The target was the uncharacterized HTH-type transcriptional regulator PYRAB09690 from Pyrococcus abyssi.

Target sequence: MTNASLDDLDRAILKLLKKDARLTIAEISNQLKKPESTVHFRIKKLQERGIIEKYTIIVGEPIKPRKLALVVLEIDMPIIEDFLERYIEYVTKTLSGFSEVLFVAKSGKEKIVALVGGESEESLLKFIEDNIESIPTLRNVMVFPISEIKKGDEIAGFLAEV

Starting binder sequence: RRRRRERRRKLRAELRYQLAVLRAIVAFLRRPAKNGGGLSDQDMEEFEAEYDREAAKVRRKLAKLDQ

Modelled complex:
């Protein structure tokens, strides 16, 4: 489906639910000045089309970590080149198992990007030293402690494991 | 003759280094999941089969150099 199939009402409903997913059909109907049956039908269609995938929560402290770091890894294995792609898959699976690792992604053929959380800068950096900087055949590791989030500050509470 | 012997020494050293790299990878991936992380049993089994195949290739090449 394309954006051409979403009209102004669909977008208005989505905007309200993005701000507060607990709004009732009646509250949305009242704010948009549309019949409740119309709002109900549109939400149902948005769900059937997968535009609304799910409802969830964003957690706060103490569940969400207080400190974050972005980590970029480069892995190189020129002597055993045929194994590199599979090795990177095993590394990403290993990292995905840590609750401290909120996000893991491949970038290109030899890079891994991760977002790591912890309760203090000290514990965060120690986790990275013990579990990430110890990965064999690292060509490079870049660690970017995040001092302040300017946009998307809900990301840690969205990704945090319970 | 001299060049042939030097090439064999360099190749043997490279193959031994490959085995050392494979061992370090195994040690890293076998790390226990006590504090999180680590491969599932299935993923570890698959990895160990791949490790065995790669190590066997290297060992066969080393054996041929000793003939």
């Amino acid at each position: 489906m394309t954006n051409a199939s979403l009209d102004d009402l669909d977008r208005a409903i989505l905007k309200l639910l993005k701000k507060d997913a607990r709004l009732t059909i009646a509250e949305i109907s009242n704010q948009l000045k549309k019949p409740e049956s119309t709002v109900h039908f549109r939400i149902k269609k948005l769900q059937e089309r997968g535009i609304i995938e799910k409802y969830t929560i964003i957690v706060g402290e103490p569940i969400k970590p207080r400190k974050l770091a972005l980590v970029v890894l480069e892995i190189d294995m020129p002597i055993i080149e045929d194994f590199l792609e599979r090795y990177i898959e095993y590394v990403t699976k290993t990292l995905s198992g840590f609750s401290e690792v909120l996000f893991v992604a491949k970038s290109g053929k030899e890079k891994i990007v991760a977002l790591v959380g912890g309760e203090s800068e000290e514990s965060l950096l120690k986790f990275i030293e013990d579990n990430i900087e110890s990965i064999p055949t690292l060509r490079n590791v870049m660690v970017f402690p995040i001092s302040e989030i300017k946009k998307g500050d809900e990301i840690a509470g969205f990704l945090a494991e319970v | 003759r001299r060049r042939r012997r030097e090439r064999r020494r360099k190749l043997r050293a490279e193959l031994r280094y490959q085995l050392a790299v494979l061992r370090a990878i195994v040690a890293f991936l076998r790390r226990p999941a006590k504090n999180g992380g680590g491969l599932s049993d299935q993923d570890m089994e698959e990895f160990e089969a791949e490790y065995d195949r790669e190590a066997a290739k290297v060992r066969r090449k080393l054996a041929k150099l000793d003939q």

Every structure described here was modelled, and every effect on binding is a prediction drawn from those models, not a measurement.

The V21I, G36V, G37P variant was predicted to perform worse against the target than the starting design. The binder's V21, in helix 1, had only grazed target T137, while its loop residues G36 and G37 lay by target G97, the latter joined to it by a backbone hydrogen bond. The variant could not be placed reliably. Proline lacks an amide hydrogen and restricts the backbone, so G37P may have upset the loop, though it was not tested alone.

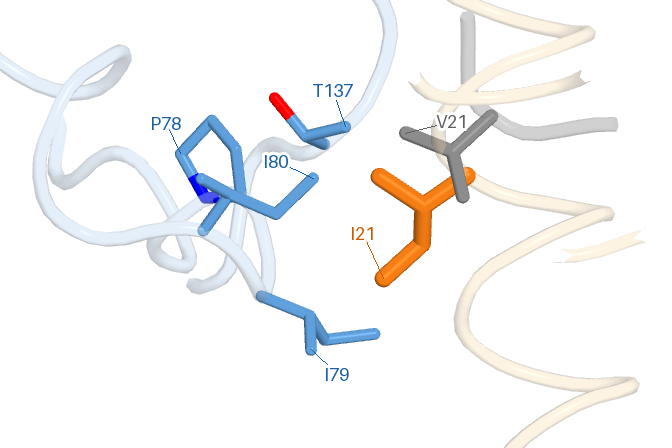
V21I is shown with target P78, I79, I80 and T137, the old side chain in gray, the new one in orange and the target's residues in blue. Dashes in these pictures mark polar contacts in a single prediction; a bond that most other predictions lack is treated as absent in the text.

The A24I, G36S, E50L variant probably bound less well than the starting design, according to the model. Binder A24 had rested against target P136, and E50 in helix 2 had formed a salt bridge with target R86 and a hydrogen bond with target Y90. No dependable complex emerged, so crowding at position 24 and the loss of polar contacts at position 50 both remained possible causes.

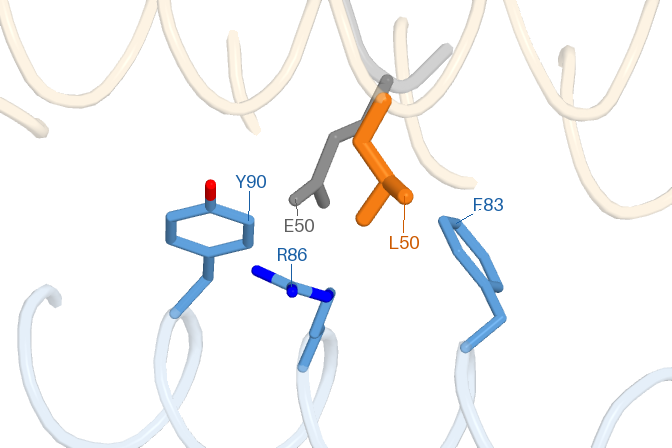
E50L is shown with target F83, R86 and Y90.

Once G37L, L39V and E50W were introduced, the starting design became a weaker binder in the prediction. The mutations replaced a flexible glycine, shortened the loop side chain lying on target Y90 and K93, and put a bulky neutral ring where a carboxylate had paired with target R86. Any of these could have been costly, and the new binding geometry was uncertain.

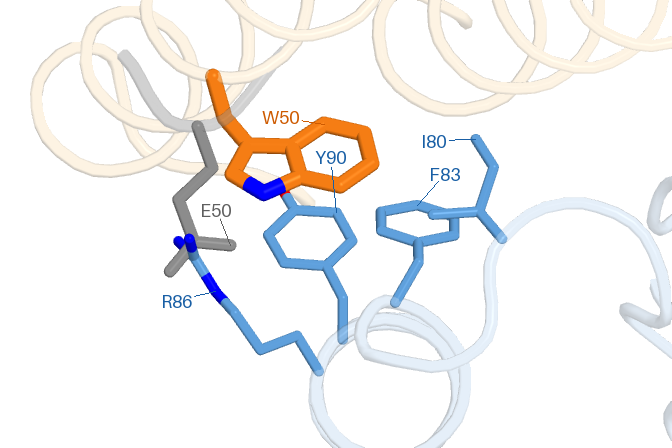
E50W is shown with target I80, F83, R86 and Y90.

The F28Y, P32A, L39I variant was computed to perform better than the start and became the working design. Y28 kept the phenylalanine's packing on target T94, S134, I135 and P136 and added a hydrogen bond to the backbone of target N131. A32 brushed target T94 and F98, and I39 reached target T94 as well as Y90 and K93. Together these gains apparently outweighed the loss of binder R31's hydrogen bonds to target D130 and N131.

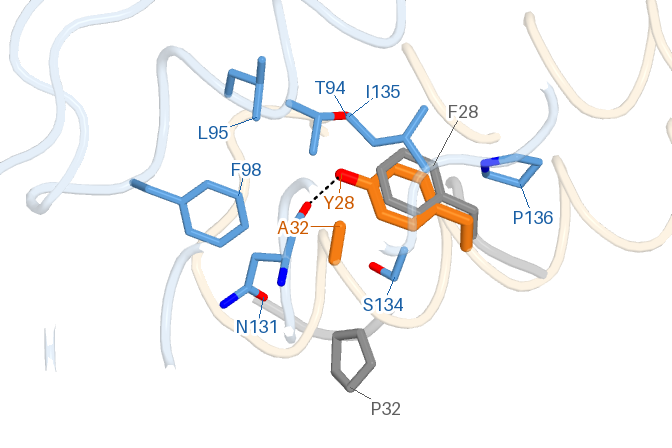
F28Y and P32A are shown with target T94, L95, F98, N131, S134, I135 and P136.

The L22V, Y28A, G38L variant was expected to bind far worse than the working design. It shortened the leucine that had met target I80 and F83, removed the ring lying along target S134 to P136, and added a side chain to the glycine whose backbone bonded to target T94. No clear binding mode remained, plausibly because helix packing and loop geometry were disturbed together.

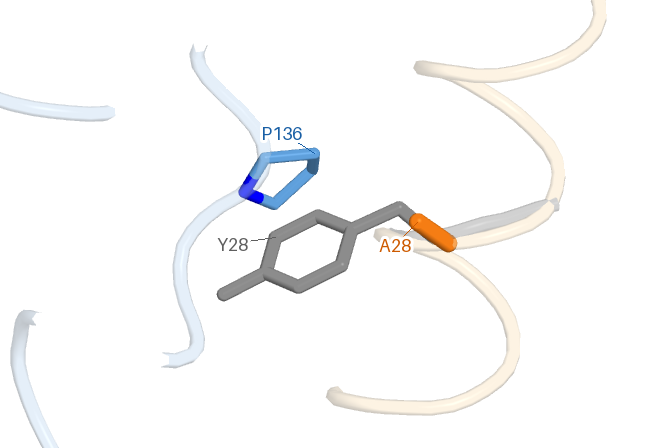
Y28A is shown with target P136, the old binder laid onto the new pose.

With I25V and G36S introduced, the modelled binder became neither tighter nor weaker, and neither mutation was kept. The smaller V25 held on to target Y87 and P136 but no longer reached M77. S36 hydrogen-bonded to the backbone of target T94 and settled against G97 and F98, while binder Q18 lost its hydrogen bond to target I79. Gains and losses may have cancelled.

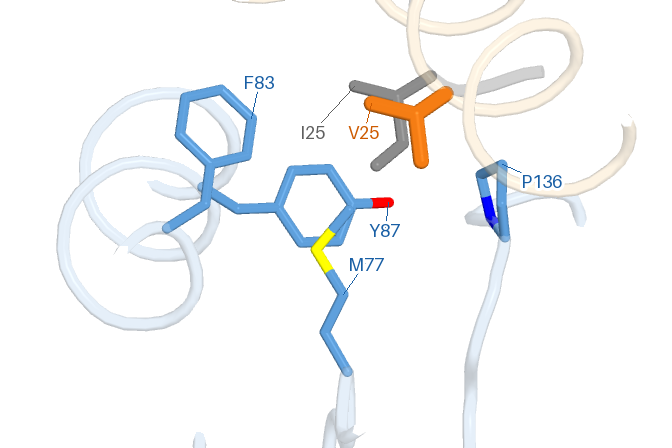
I25V is shown with target M77, F83, Y87 and P136.

The Y28N, G36L, E46V variant performed far worse than the working design in the prediction. Binder G36 and E46 had made only glancing contacts, whereas Y28 had spread across target S134, I135 and P136. Asparagine can form hydrogen bonds but offers no comparable flat surface. That made Y28N the likeliest cause, although there was no trustworthy structure to confirm it.

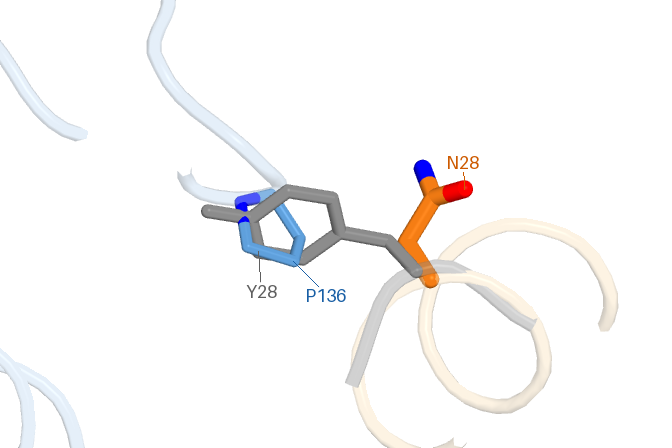
Y28N is shown with target P136, the old binder superimposed on the new pose.

The Q18L, G38H, I39Y variant probably bound worse, as modelled. L18 packed against target I80 and F83 but could not repeat the glutamine's hydrogen bond to the backbone of I79. The binder's loop also changed partners: H38 bonded to the backbone of target G97 instead of T94, and Y39 left target Y90 and K93 to lie on T94 and G97. A new hydrogen bond from Y39 to target T94 apparently did not compensate.

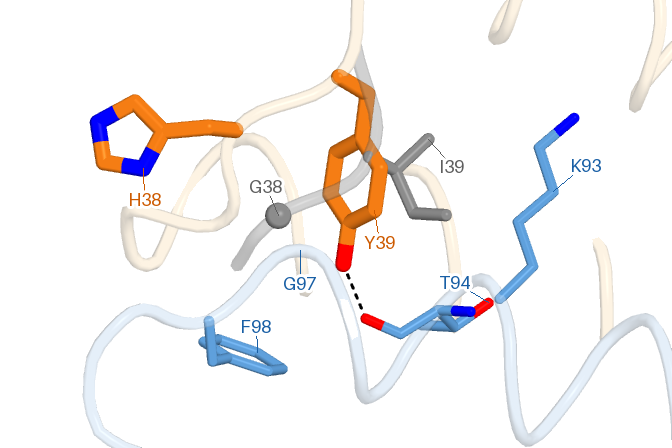
I39Y and G38H are shown with target K93, T94, G97 and F98, the old binder laid onto the new pose.

Once N35T, I39L and V58T were introduced, predicted binding became tighter, and this variant became the working design. The mutated residues' contacts did not explain why. L39 met the same target Y90, K93 and T94, T35 still only skimmed target F98 and N131, and T58 stayed clear of the interface. A new backbone hydrogen bond between binder G36 and target F98 suggested a better-seated loop.

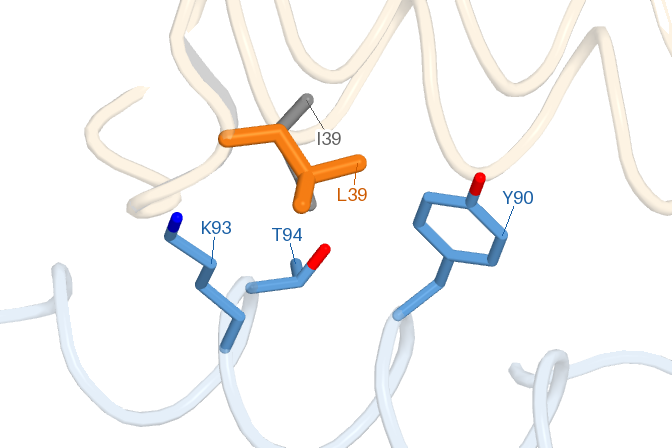
I39L is shown with target Y90, K93 and T94.

The L39I, E50L, R60A variant was predicted to perform worse than the working design. I39 kept target Y90 but let go of K93 and T94, and binder G36 lost its bond to target F98. L50 exchanged the salt bridge with target R86 for packing, binder E46 took over that charge pairing, and position 60 made no lasting contact. As in the preceding variant, leucine seemed to suit the loop better than the β-branched isoleucine.

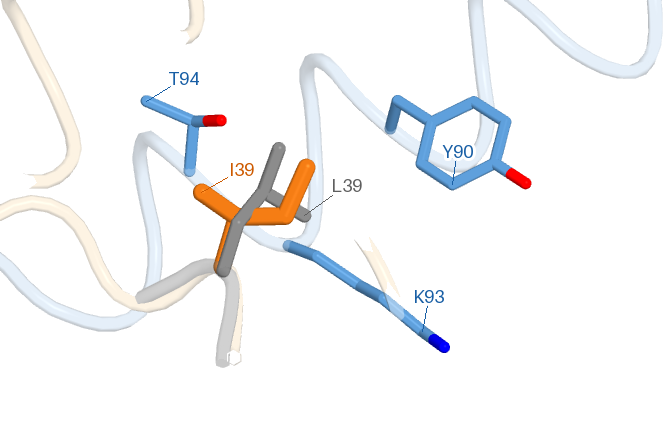
L39I is shown with target Y90, K93 and T94.

The E50L, Y51K, E54T variant was expected to bind better and was carried forward. L50 lay against target F83 and R86 without the former salt bridge, position 54 switched from target I80 to F83, and K51 made no steady contact. Less charged side chains may have suited the F83 ring, even as binder Y28 and L29 lost touch with target T94 and Y90, respectively. E50L had also appeared in poorer variants, so it could not take the credit alone.

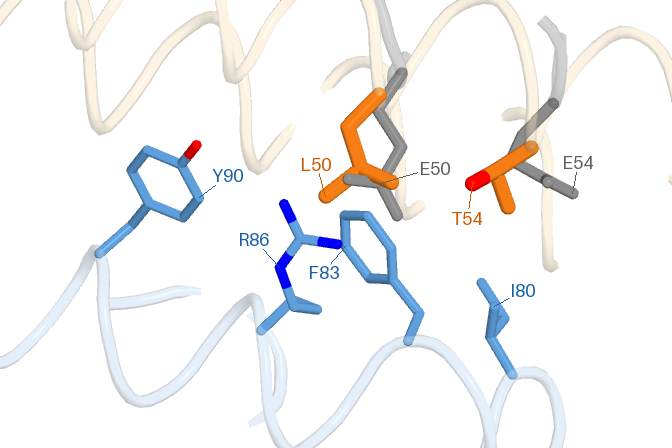
E50L and E54T are shown with target I80, F83, R86 and Y90.

Introducing L11R, Y28F and G36S left computed binding about the same, and the working design stood. F28 gave up the hydrogen bond to target N131 and the contact with S134 but stayed on I135 and P136. S36 again bonded to the backbone of target T94, and R11 lay outside the interface. The ring at position 28 appeared to matter more than its hydroxyl, though the serine could have masked a loss.

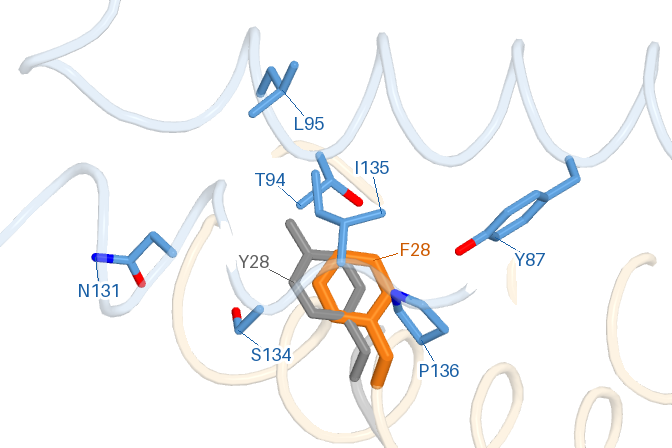
Y28F is shown with target Y87, T94, L95, N131, S134, I135 and P136.

Against the target, the Q18M, D43P variant performed far worse in the model. M18 still touched target I79 and I80 but lacked the hydrogen bond to the I79 backbone. P43 met target Y90 and forfeited the salt bridge with target K93. Binder L22 also came away from target I80 and F83, and binder L39 from target Y90. Proline may have distorted helix 2, but the two mutations' effects could not be separated.

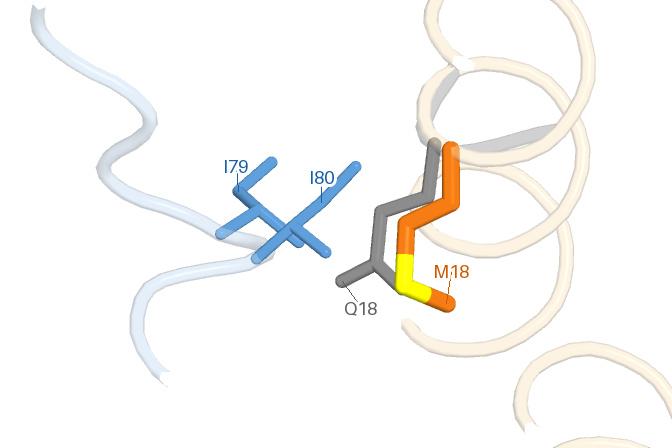
Q18M is shown with target I79 and I80.

The R3S, Y28F, T35I variant was predicted to bind about equally well and was not adopted. F28 covered target S134, I135 and P136 without the tyrosine's hydrogen bond, I35 leaned on target F98, and S3 had no steady partner. Binder R31 shifted its hydrogen bond from target D130 to N131. Again the hydroxyl seemed dispensable so long as the ring remained.

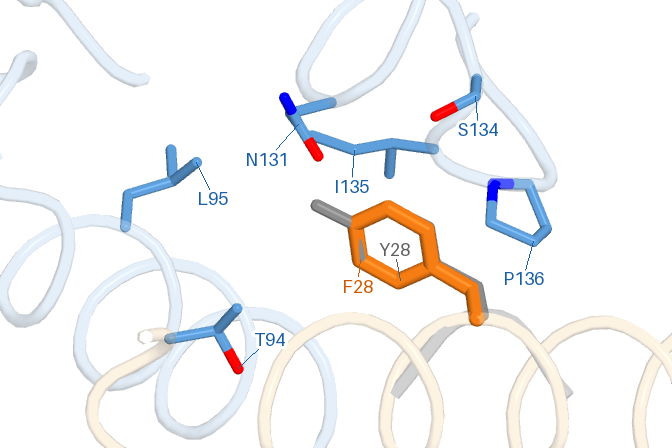
Y28F is shown with target T94, L95, N131, S134, I135 and P136.

Once I25V and V26A were introduced, the binder was neither tighter nor weaker in the prediction, so the working design was unchanged. V25 again lost target M77 while retaining Y87 and P136, and position 26 remained out of contact. Binder E14, Y17 and Q18 picked up target P78 as contacts with target I79 and I80 thinned, suggesting that this part of helix 1 had several comparable ways to sit.

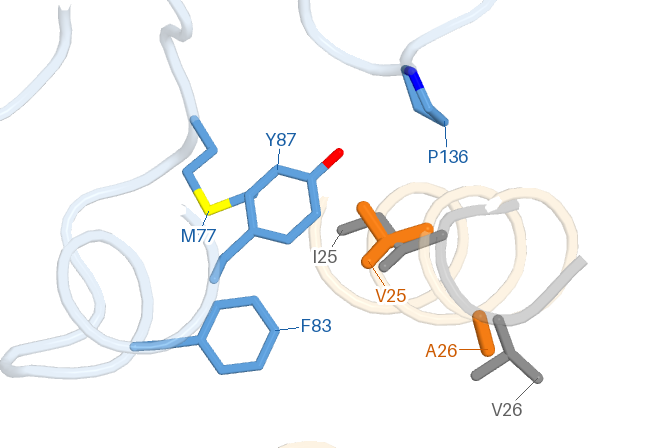
I25V and V26A are shown with target M77, F83, Y87 and P136.

The E14L, T35F, F47W variant was computed to perform worse than the working design. The contacts offered no clear reason: L14 still met target I79, F35 only grazed target F98, and W47 added target Y87 to the phenylalanine's partners, F83 and Y90. A larger ring that touched more of the target did not guarantee a better design.

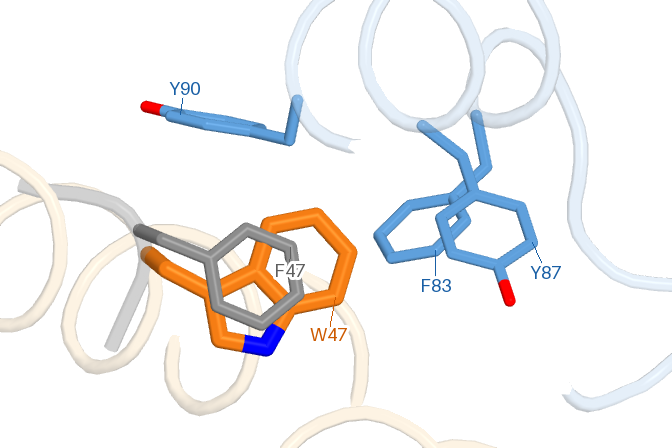
F47W is shown with target F83, Y87 and Y90.

The A24I, Y28F, E48N variant was expected to bind far worse. It had no well-defined position on the target, so the cause could only be inferred. Y28F had been tolerated before, and binder E48 had made no steady contact. Suspicion therefore fell on A24I, which had already featured in a poor variant and probably put too much bulk against target P136.

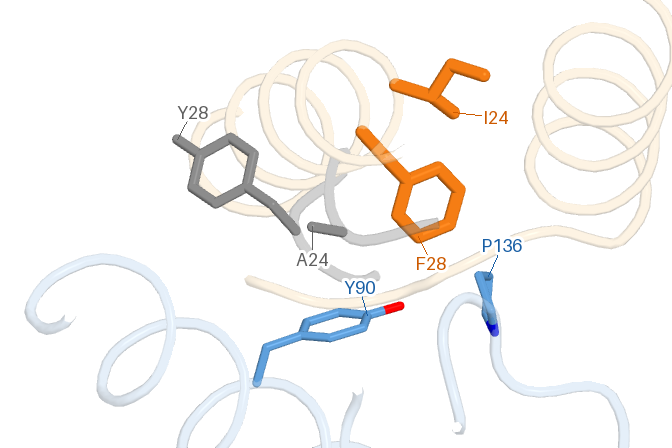
Y28F and A24I are shown with target Y90 and P136, the old binder overlaid on the new pose.

With R16E and E46D introduced, the binder became slightly tighter in the model, and both mutations entered the working design. Position 16 stayed off the target, and D46, like the glutamate before it, only brushed target Y90. Elsewhere binder Y17 gained target P78 and binder I25 gained target F83, while R31 lost its bond to target D130. The small benefit was presumably indirect.

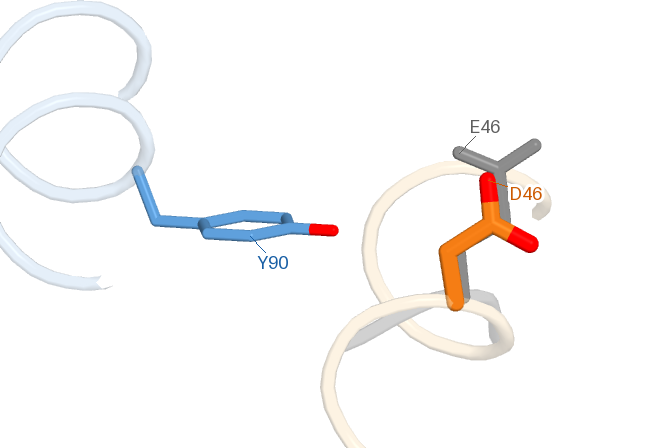
E46D is shown with target Y90.

The Y28N, G38W, F47Y variant was predicted to perform far worse than the working design. It removed the ring on target S134 to P136, placed a large side chain on the glycine bonded to target T94, and added a hydroxyl to the ring lying against target F83 and Y90. No reliable complex was obtained. The result echoed earlier variants that lacked the ring at 28 or the glycine at 38, and said little about F47Y.

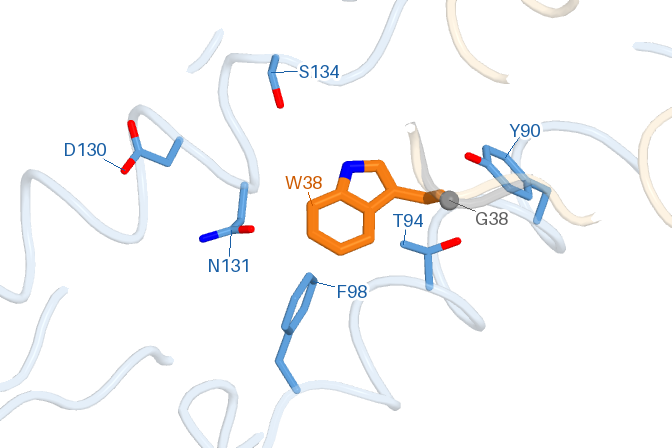
G38W is shown with target Y90, T94, F98, D130, N131 and S134, the old binder laid onto the new pose.

The best design overall was the one completed by R16E and E46D, which also carried F28Y, P32A, N35T, E50L, Y51K, E54T and V58T, with position 39 restored to leucine. It was predicted to bind far better than the start, through a confidently modelled interface.

Final binder sequence: RRRRRERRRKLRAELEYQLAVLRAIVAYLRRAAKTGGGLSDQDMEDFEALKDRTAAKTRRKLAKLDQ

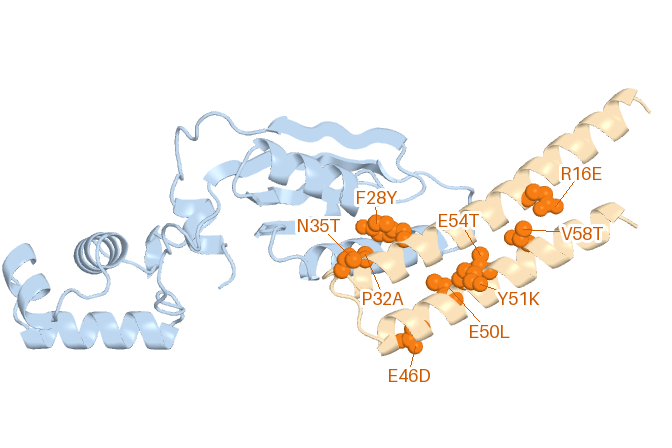
The whole final complex is shown with the target in pale blue, the binder in pale orange and the side chains that differ from the start as orange spheres.

In the binder's helix 1, the predictions favored an aromatic ring at position 28 lying across target S134, I135 and P136. Tyrosine added a bond to the target's N131 backbone, but variants with phenylalanine could do about as well, whereas all those with alanine or asparagine fared far worse. Nearby, the favored pattern was a small alanine at 24 against target P136, isoleucine or valine at 25 against target Y87 and P136, and leucine at 22 on target F83.

In the binder's loop, the predictions favored glycines at 37 and 38, with the backbone of 38 bonded to target T94, and leucine at 39 on target Y90, K93 and T94. In helix 2, they favored D43 paired with target K93, F47 on target F83 and Y90, and the uncharged L50 and T54 against target F83. The changes to avoid were loss of the ring at 28, added bulk at 24, 37 or 38, proline at 37 or 43, and nonpolar replacements for Q18. Each was seen only alongside other mutations, so the warnings that recurred across variants carried the most weight.